The target is a Bet v I/Major latex protein domain-containing protein.

Target sequence: MAGITSDDIEIPSPIPAAKMFKAAVLDADNIIPKTAKHRIDAIDKEKMSLTYSVIDGDILSTFVESVSHELSVVGSPDGGSIYKNKITYNTKLLQAGDANMITNNINGLKEEAVALFKAIEADVLAHPDAY

Starting minibinder: PPPPPDEITRTLRIRLRYYIYRLEAQGVPSSLLKAIRDAADGNNPALARRYLRQVFAQRKGGYNVDFEFSANLDDDDDDDDDDDDD

The two are predicted to dock like this:
Amino acid sequence: MAGITSDDIEIPSPIPAAKMFKAAVLDADNIIPKTAKHRIDAIDKEKMSLTYSVIDGDILSTFVESVSHELSVVGSPDGGSIYKNKITYNTKLLQAGDANMITNNINGLKEEAVALFKAIEADVLAHPDAY
Amino acid sequence: PPPPPDEITRTLRIRLRYYIYRLEAQGVPSSLLKAIRDAADGNNPALARRYLRQVFAQRKGGYNVDFEFSANLDDDDDDDDDDDDD
Repeated sequence: MAGITSDDIEIPSPIPAAKMFKAAVLDADNIIPKTAKHRIDAIDKEKMSLTYSVIDGDILSTFVESVSHELSVVGSPDGGSIYKNKITYNTKLLQAGDANMITNNINGLKEEAVALFKAIEADVLAHPDAY
Repeated sequence: PPPPPDEITRTLRIRLRYYIYRLEAQGVPSSLLKAIRDAADGNNPALARRYLRQVFAQRKGGYNVDFEFSANLDDDDDDDDDDDDD
């Protein structure tokens, strides 16, 4: 299967939206050592959104031509927030067997994004004076 | 810029928590995860940086259930982590 595919991550949190956006979106880019280079494509602080592209890294391969992320945070009625990460892939398939390899790489990327979010959320909750 | 302090920074805390989460999913022994968590929660940045360097070495080889993190209880004290500018 080749083409453009999007996967969504949506995680609710008790952290208020503005604090979550700063901690998990604006200040998150350099936390995990760069195995990839990113380009910021758009920032909208009023809508609490940021779009970036992977411009160099192991996820860009024969099977994945480009990857972008649209990050956003929305407020919840209870005073918390929802963290959103829409990952868009432009993929190539060489043969029918390549689909499993592409799926595993994409799932790995999602698992890394969730782990980073959970680590940031835990730090905000454990160290409120730092945020 | 001033030299980095000898304290655990936000970046180091979050990196350690990130890897604790990833290692739990891979079935790493709970005793090793506790050691990493204690370094992240305590005031031992040298030990925290050593654990982080070891996790990076394992990550370069891929994540699997055969993680050998415990073999590094006798690590060096050279401080060359990936989150610094020192």

Nothing here is measured in a lab: every structure and every effect is a computed prediction.

Our first candidate is Glu7Arg, at a position in the binder's first helix with no lasting target contact. Where this mutation is made, predicted affinity is preserved. The arginine finds no partner either, and the starting design remains the parent sequence.

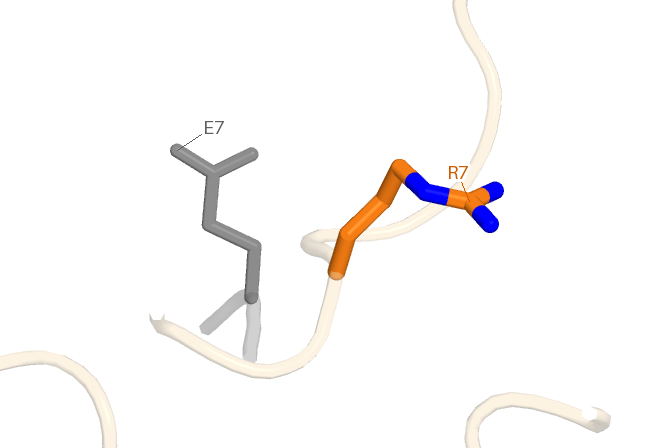
Glu7Arg has no target residue near enough to draw; close-ups show old side chains in gray, new ones in orange and target residues in blue. Each close-up shows one of several predicted models, with close polar atoms joined by dashes; the text follows the consensus of the predictions, so the two can differ.

Next we combine Arg10Ala, Arg13Leu and Tyr18Leu, all in the first helix. Arg10 hydrogen-bonds to the target's Tyr131 and the backbone of Ala23 and Asp27. Arg13 forms a salt bridge with target Asp123 and a hydrogen bond with His127, while Tyr18 rests against target Ile32, Glu112, Ala115 and Leu116. These mutations make predicted binding far weaker. No reliable binding arrangement emerges, probably because so many interactions go at once, but we cannot single out one mutation.

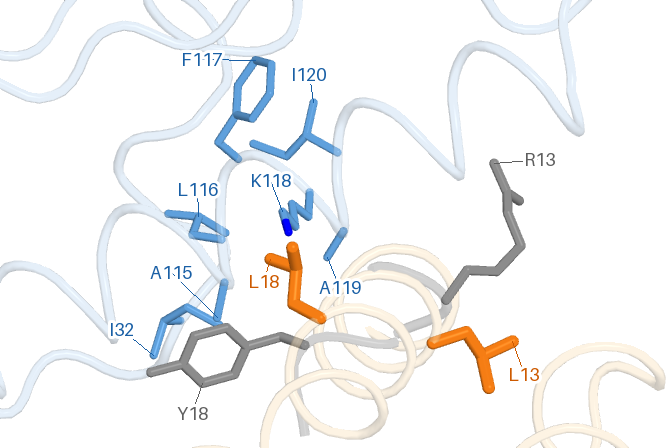
Tyr18Leu and Arg13Leu are overlaid on the parent's pose, with target Ile32, Ala115 and Leu116.

Asn43Gly changes a binder loop residue with no steady hold on the target. Predicted binding after this mutation is about the same. Glycine adds no contact, and we keep the parent sequence.

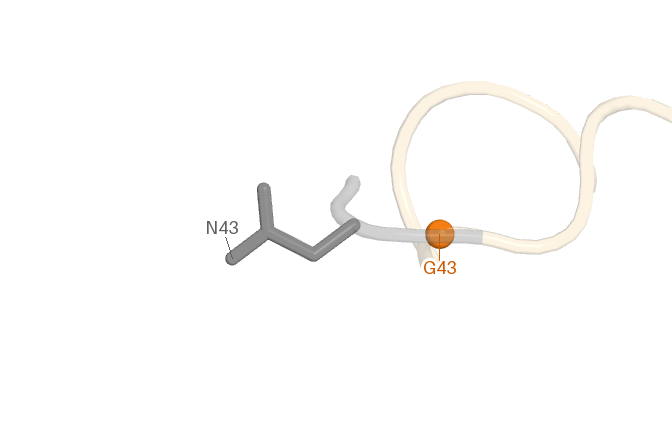
Asn43Gly is shown with no target residue in range.

Arg13Gln alters only the arginine that pairs with target Asp123 and His127. With this mutation, the binder's modelled affinity slips. Glutamine just grazes His127, and binder Arg10 takes up Asp123 and His127 while losing its bonds to the target backbone. A neutral side chain seems a poor substitute for a positive charge facing this aspartate.

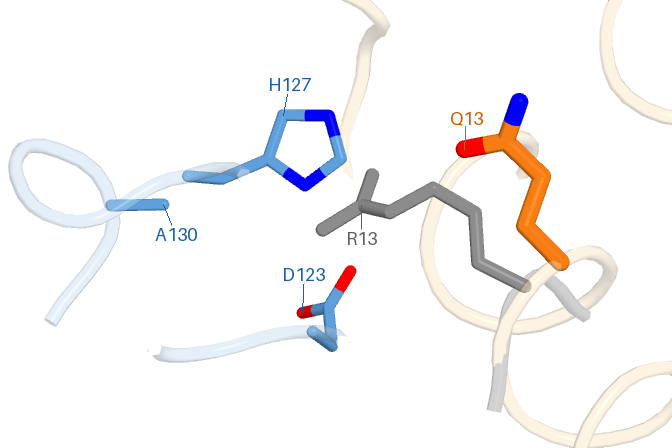
Arg13Gln appears with target Asp123, His127 and Ala130.

Now consider Arg15Trp. This first-helix arginine lies against target Ile31 and Pro33 and hydrogen-bonds to the Ile31 backbone. The mutation makes computed binding weaker. Tryptophan keeps only Pro33, and binder Tyr18 loses target Ile32. A rigid ring probably cannot reach this loop's backbone as a flexible arginine does.

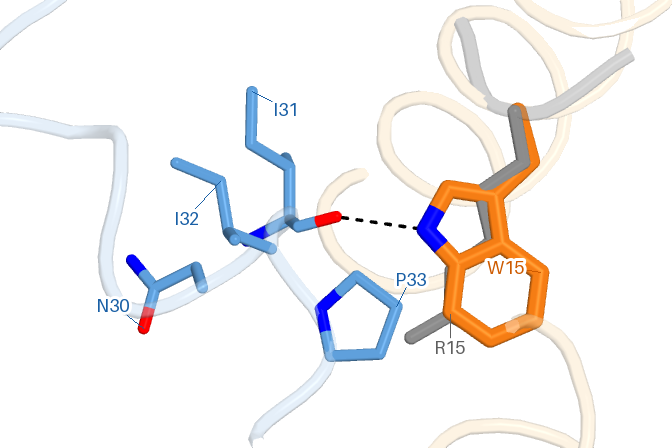
Arg15Trp sits beside the target loop from Asn30 to Pro33.

One helical turn back comes Thr11Ile, where threonine only brushes target Asn30 and Ile31. Binding after this mutation is predicted to be stronger. Isoleucine settles against Ile31, although binder Arg10 loses its bond to target Ala23. The likely gain is a snugger fit between hydrophobic side chains, and this candidate becomes the parent sequence.

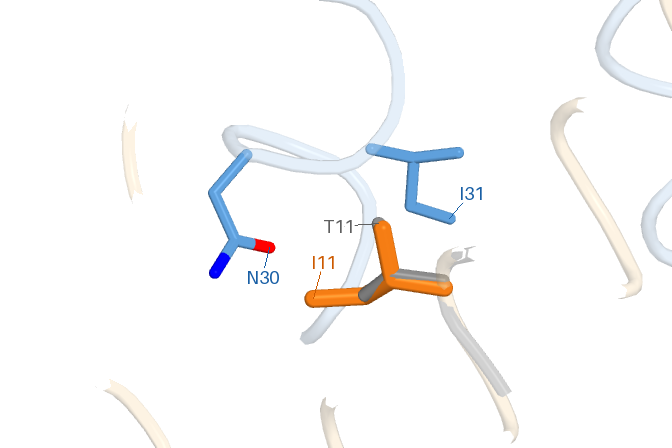
Thr11Ile is drawn with target Asn30 and Ile31.

On this new background we revisit Glu7Arg, with the glutamate still making no stable target contact. Where the mutation is made now, predicted affinity falls. Arginine again has no steady partner, so the contacts do not explain the difference. Glu7 stays.

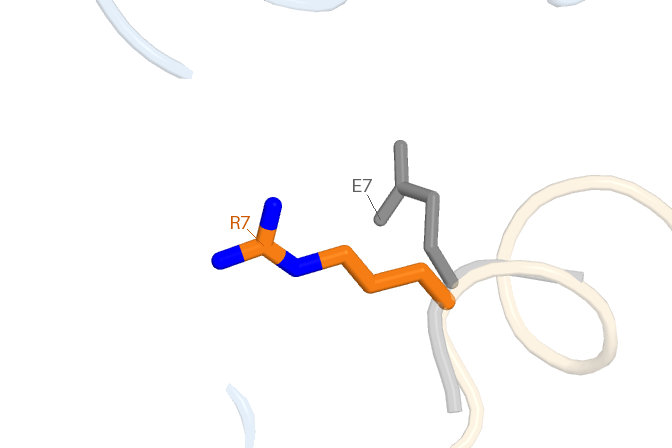
Glu7Arg is shown without any nearby target residue.

Tyr19Val replaces a first-helix ring that skims target Ile32. It makes modelled binding essentially no different. Valine gives up that faint contact, which suggests it contributes little, and the parent sequence stands.

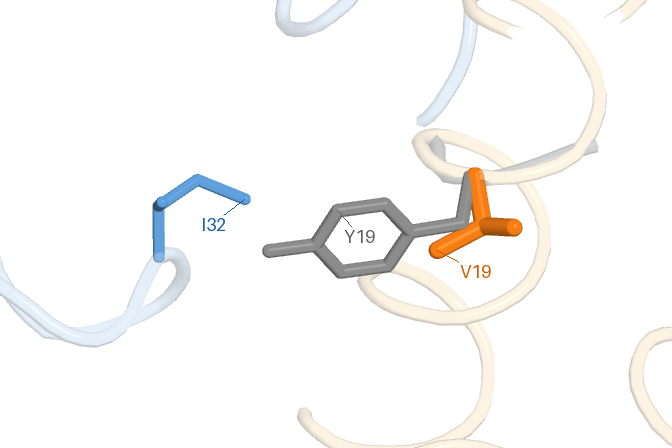
Tyr19Val appears beside target Ile32.

The next candidate carries Arg17Glu, Ala40Leu and Phe67Ile. Arg17, in the first helix, lies over target Ala119 and Ala122; Ala40, in the second, lightly meets target His127; and Phe67, in a loop, has no regular partner. Predicted binding after these mutations is much weaker. We get no dependable complex to inspect. Glutamate might be repelled by target Asp123, or leucine might crowd His127, but neither idea is tested alone.

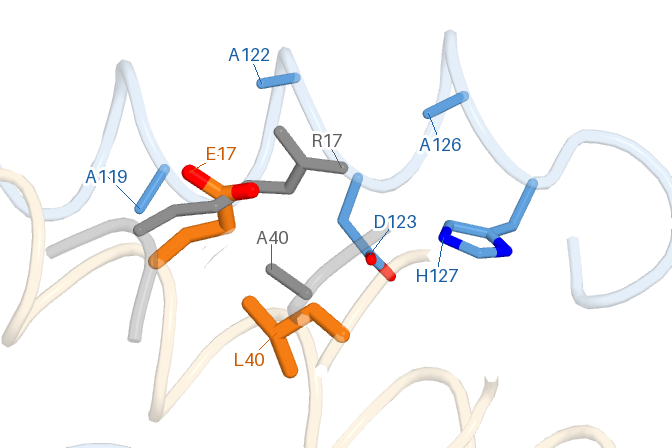
Arg17Glu and Ala40Leu are overlaid on the parent's pose, with target Ala119, Ala122, Asp123 and His127.

Now take Arg13Ile, Ala25Phe and Phe67Leu. Arg13 holds target Asp123 and His127, first-helix Ala25 just reaches target Glu111, and Phe67 has no firm contact. Where all three change, computed affinity drops sharply. The binder shifts, with Phe25 against Glu111 and neither Ile13 nor Leu67 engaged. Binder Arg10 picks up Asp123 and His127 but stops packing against target Tyr131, and binder Ile14 loses target Ile120. The missing Arg13 salt bridge is plausibly part of the cost.

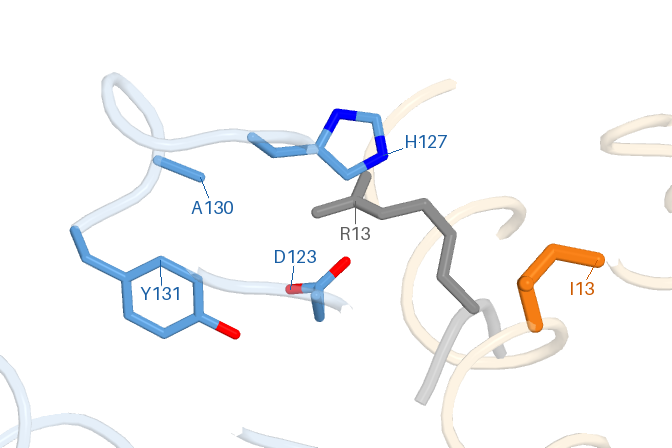
Arg13Ile is drawn with target Asp123, His127, Ala130 and Tyr131.

Pro3Glu, Ile14Glu and Arg22Asn also come together. Pro3 is a loop residue without a steady partner. In the first helix, Ile14 nestles among target Ile31, Ala119, Ile120 and Asp123, and Arg22 leans on target Ala115. The combination makes expected binding far weaker. The binder's placement becomes uncertain. Burying a negative charge at position 14, among hydrophobic groups and beside an aspartate, is the likeliest cause, though the other mutations may contribute.

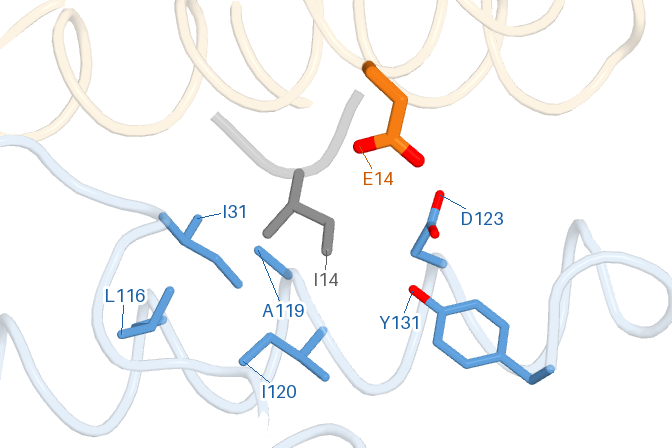
Ile14Glu is overlaid on the parent's pose, among target Ile31, Ala119, Ile120 and Asp123.

Then we have Ile11Ala, Ile14Val and Tyr21Leu. Both isoleucines meet target Ile31, with Ile14 also reaching the target helix, where binder Tyr21 covers Ala115 and Lys118. Modelled binding after these mutations is weaker. Ala11 only grazes the target loop, Val14 keeps its predecessor's partners, and Leu21 adds target Ala119. The binder also shifts, its Arg15 leaving target Pro33 and its Tyr18 leaving Ile32. Together, the smaller side chains may fill the interface less well.

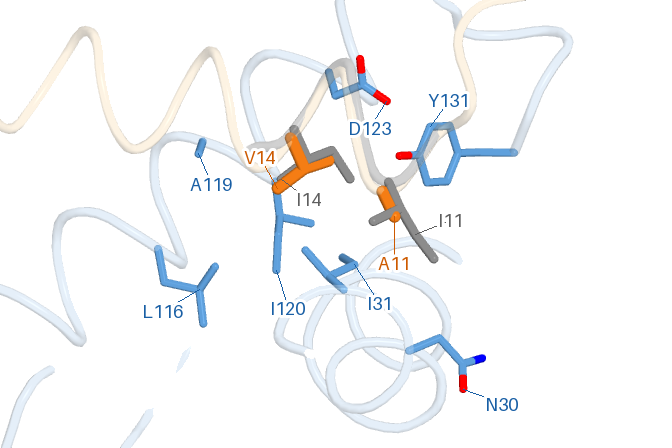
Ile14Val and Ile11Ala appear with target Asn30, Ile31, Ala119 and Ile120.

Arg13Thr brings us back to the partner of target Asp123 and His127. With threonine here, the binder's predicted affinity declines. The new side chain holds neither residue. As with glutamine, polarity apparently cannot replace arginine's reach and charge.

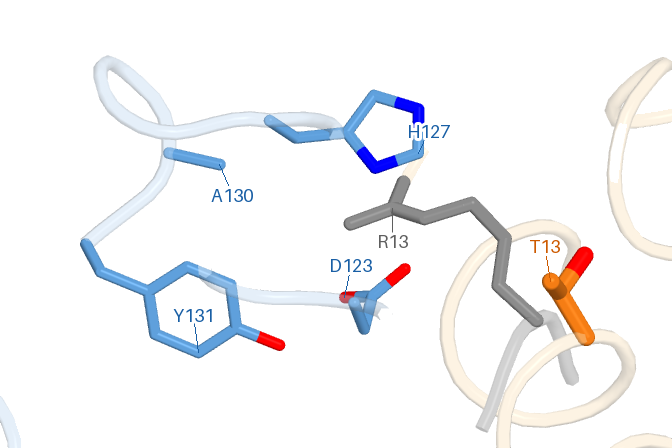
Arg13Thr is shown with target Asp123, His127, Ala130 and Tyr131.

Pro3Leu, Asp66Glu and Glu68Asn change two binder loop residues lacking stable contacts and, at 68, a fourth-helix residue that brushes target Pro33. They make little difference to computed binding. Leu3 skims target Asn30, Asn68 still brushes Pro33, and Glu66 stays unengaged. Such glancing contacts probably count for little, and none of these mutations is kept.

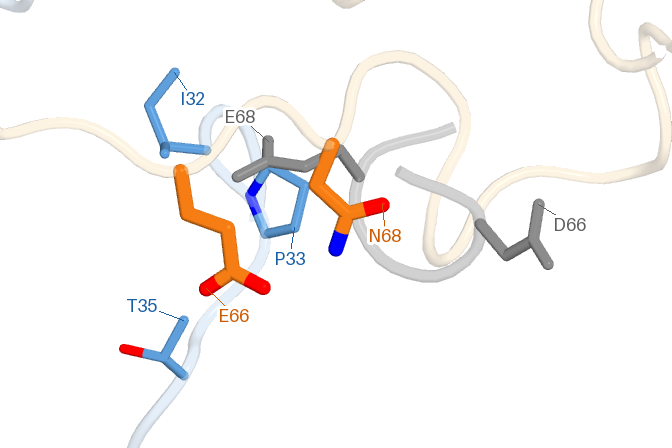
Glu68Asn and Asp66Glu are drawn with target Ile32, Pro33 and Thr35.

Next are Arg10Tyr, Arg17Ile and Glu68Gln. Arg10 bonds to the target's Asp27 backbone and Tyr131, Arg17 covers target Ala119 and Ala122, and Glu68 just reaches target Pro33. Binding after these mutations is predicted to be far weaker. There is no trustworthy docked structure. Losing Arg10's hydrogen bonds is a reasonable suspect, but its effect is not isolated.

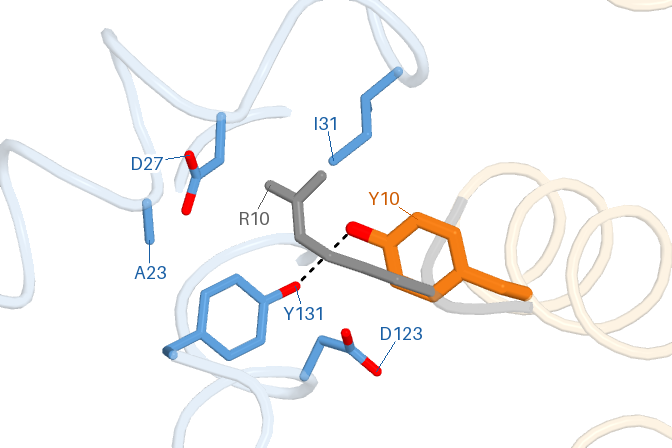
Arg10Tyr appears with target Ala23, Asp27 and Tyr131.

Arg15Phe replaces the arginine that meets target Pro33 and bonds to the Ile31 backbone. Where this mutation is made, modelled affinity falls steeply. The binder can no longer be placed with confidence. Phenylalanine's side chain cannot donate that hydrogen bond, which tryptophan also lost, though the contacts cannot tell us why this loss is larger.

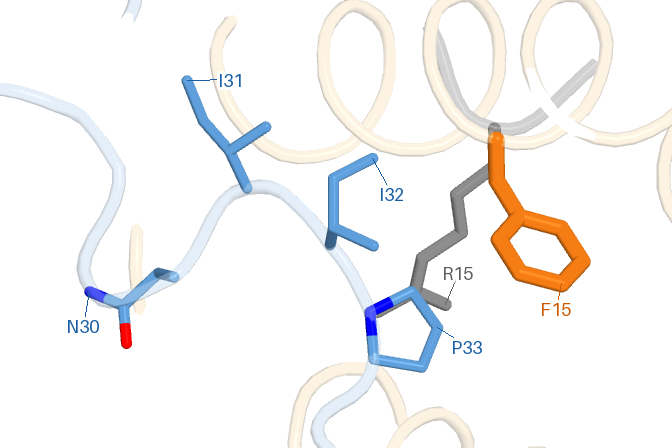
Arg15Phe sits beside target Asn30, Ile31, Ile32 and Pro33.

Another candidate joins Ile8Arg, Arg17Tyr and Ala40Val. First-helix Ile8 has no steady partner, Arg17 lies over target Ala119 and Ala122, and Ala40 grazes target His127. These mutations make predicted binding stronger. Tyr17 keeps both alanines, adds target Asp123 and hydrogen-bonds to His127. That histidine also gains a backbone hydrogen bond with binder Val40 and contact with binder Asn43, while losing its hydrogen bond to Arg13. Arg8 stays unengaged. Fuller enclosure of His127 may explain the gain, but credit belongs to the set, and all three enter the parent sequence.

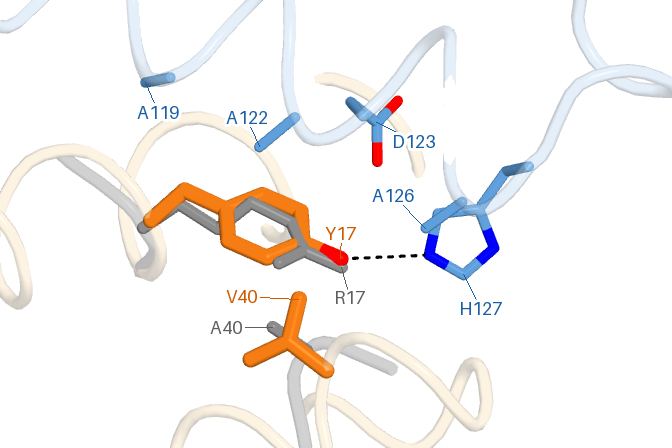
Arg17Tyr and Ala40Val are drawn with target Ala119, Ala122, Asp123 and His127.

Asp75Ala removes a charge in the binder's fourth helix that makes no lasting target contact. Expected binding after this mutation is about the same. Alanine is likewise unengaged, and we keep the aspartate.

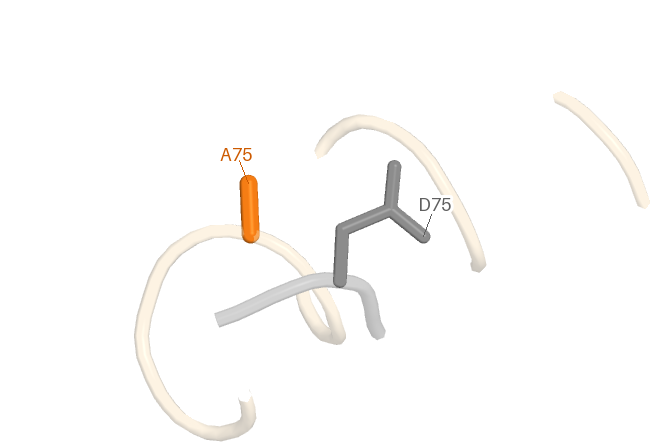
Asp75Ala is shown with the parent laid onto the new pose and no target residue in range.

The best design therefore carries Ile8Arg, Thr11Ile, Arg17Tyr and Ala40Val. Its interface is confidently modelled, and its predicted binding is far stronger than at the start.

Final sequence: PPPPPDERTRILRIRLYYYIYRLEAQGVPSSLLKAIRDAVDGNNPALARRYLRQVFAQRKGGYNVDFEFSANLDDDDDDDDDDDDD

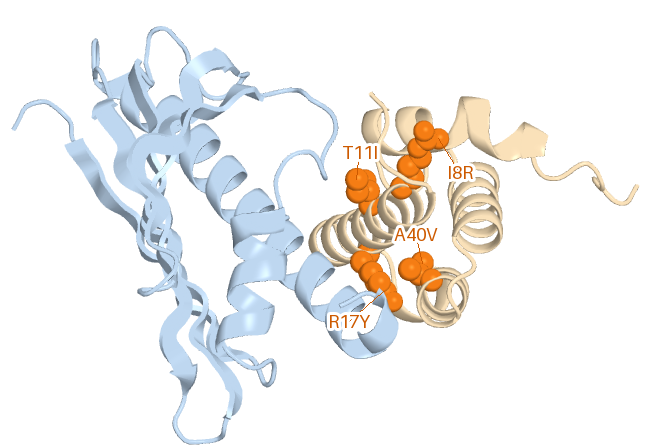
The final complex shows the target in pale blue, the binder in pale orange and the mutated side chains as orange spheres.

So what does this target want? The predictions favor a binder helix lying between the target loop around Ile31 and the target helix from Ala115 to Asp123. Its core is hydrophobic: isoleucines at binder positions 11 and 14 meet Ile31, while Tyr18, Tyr21 and Arg22 extend the packing along the target helix. Of these, only position 11 is tested alone.

Around that core, the predictions favor arginine at 13 for target Asp123, at 15 for the Ile31 backbone and, on evidence from combined mutations, at 10 for the Asp27 backbone and Tyr131. They also favor binder Tyr17 and Val40 beside target His127, introduced together with Arg8. They argue against shorter neutral residues at 13, aromatic rings at 15 and, less certainly, a charge at 14 or a smaller core. Mutations at positions with little or no target contact mostly leave predicted binding unchanged, although Thr11Ile shows that a faint contact can be built up, and Glu7Arg that an unengaged position can still carry a cost.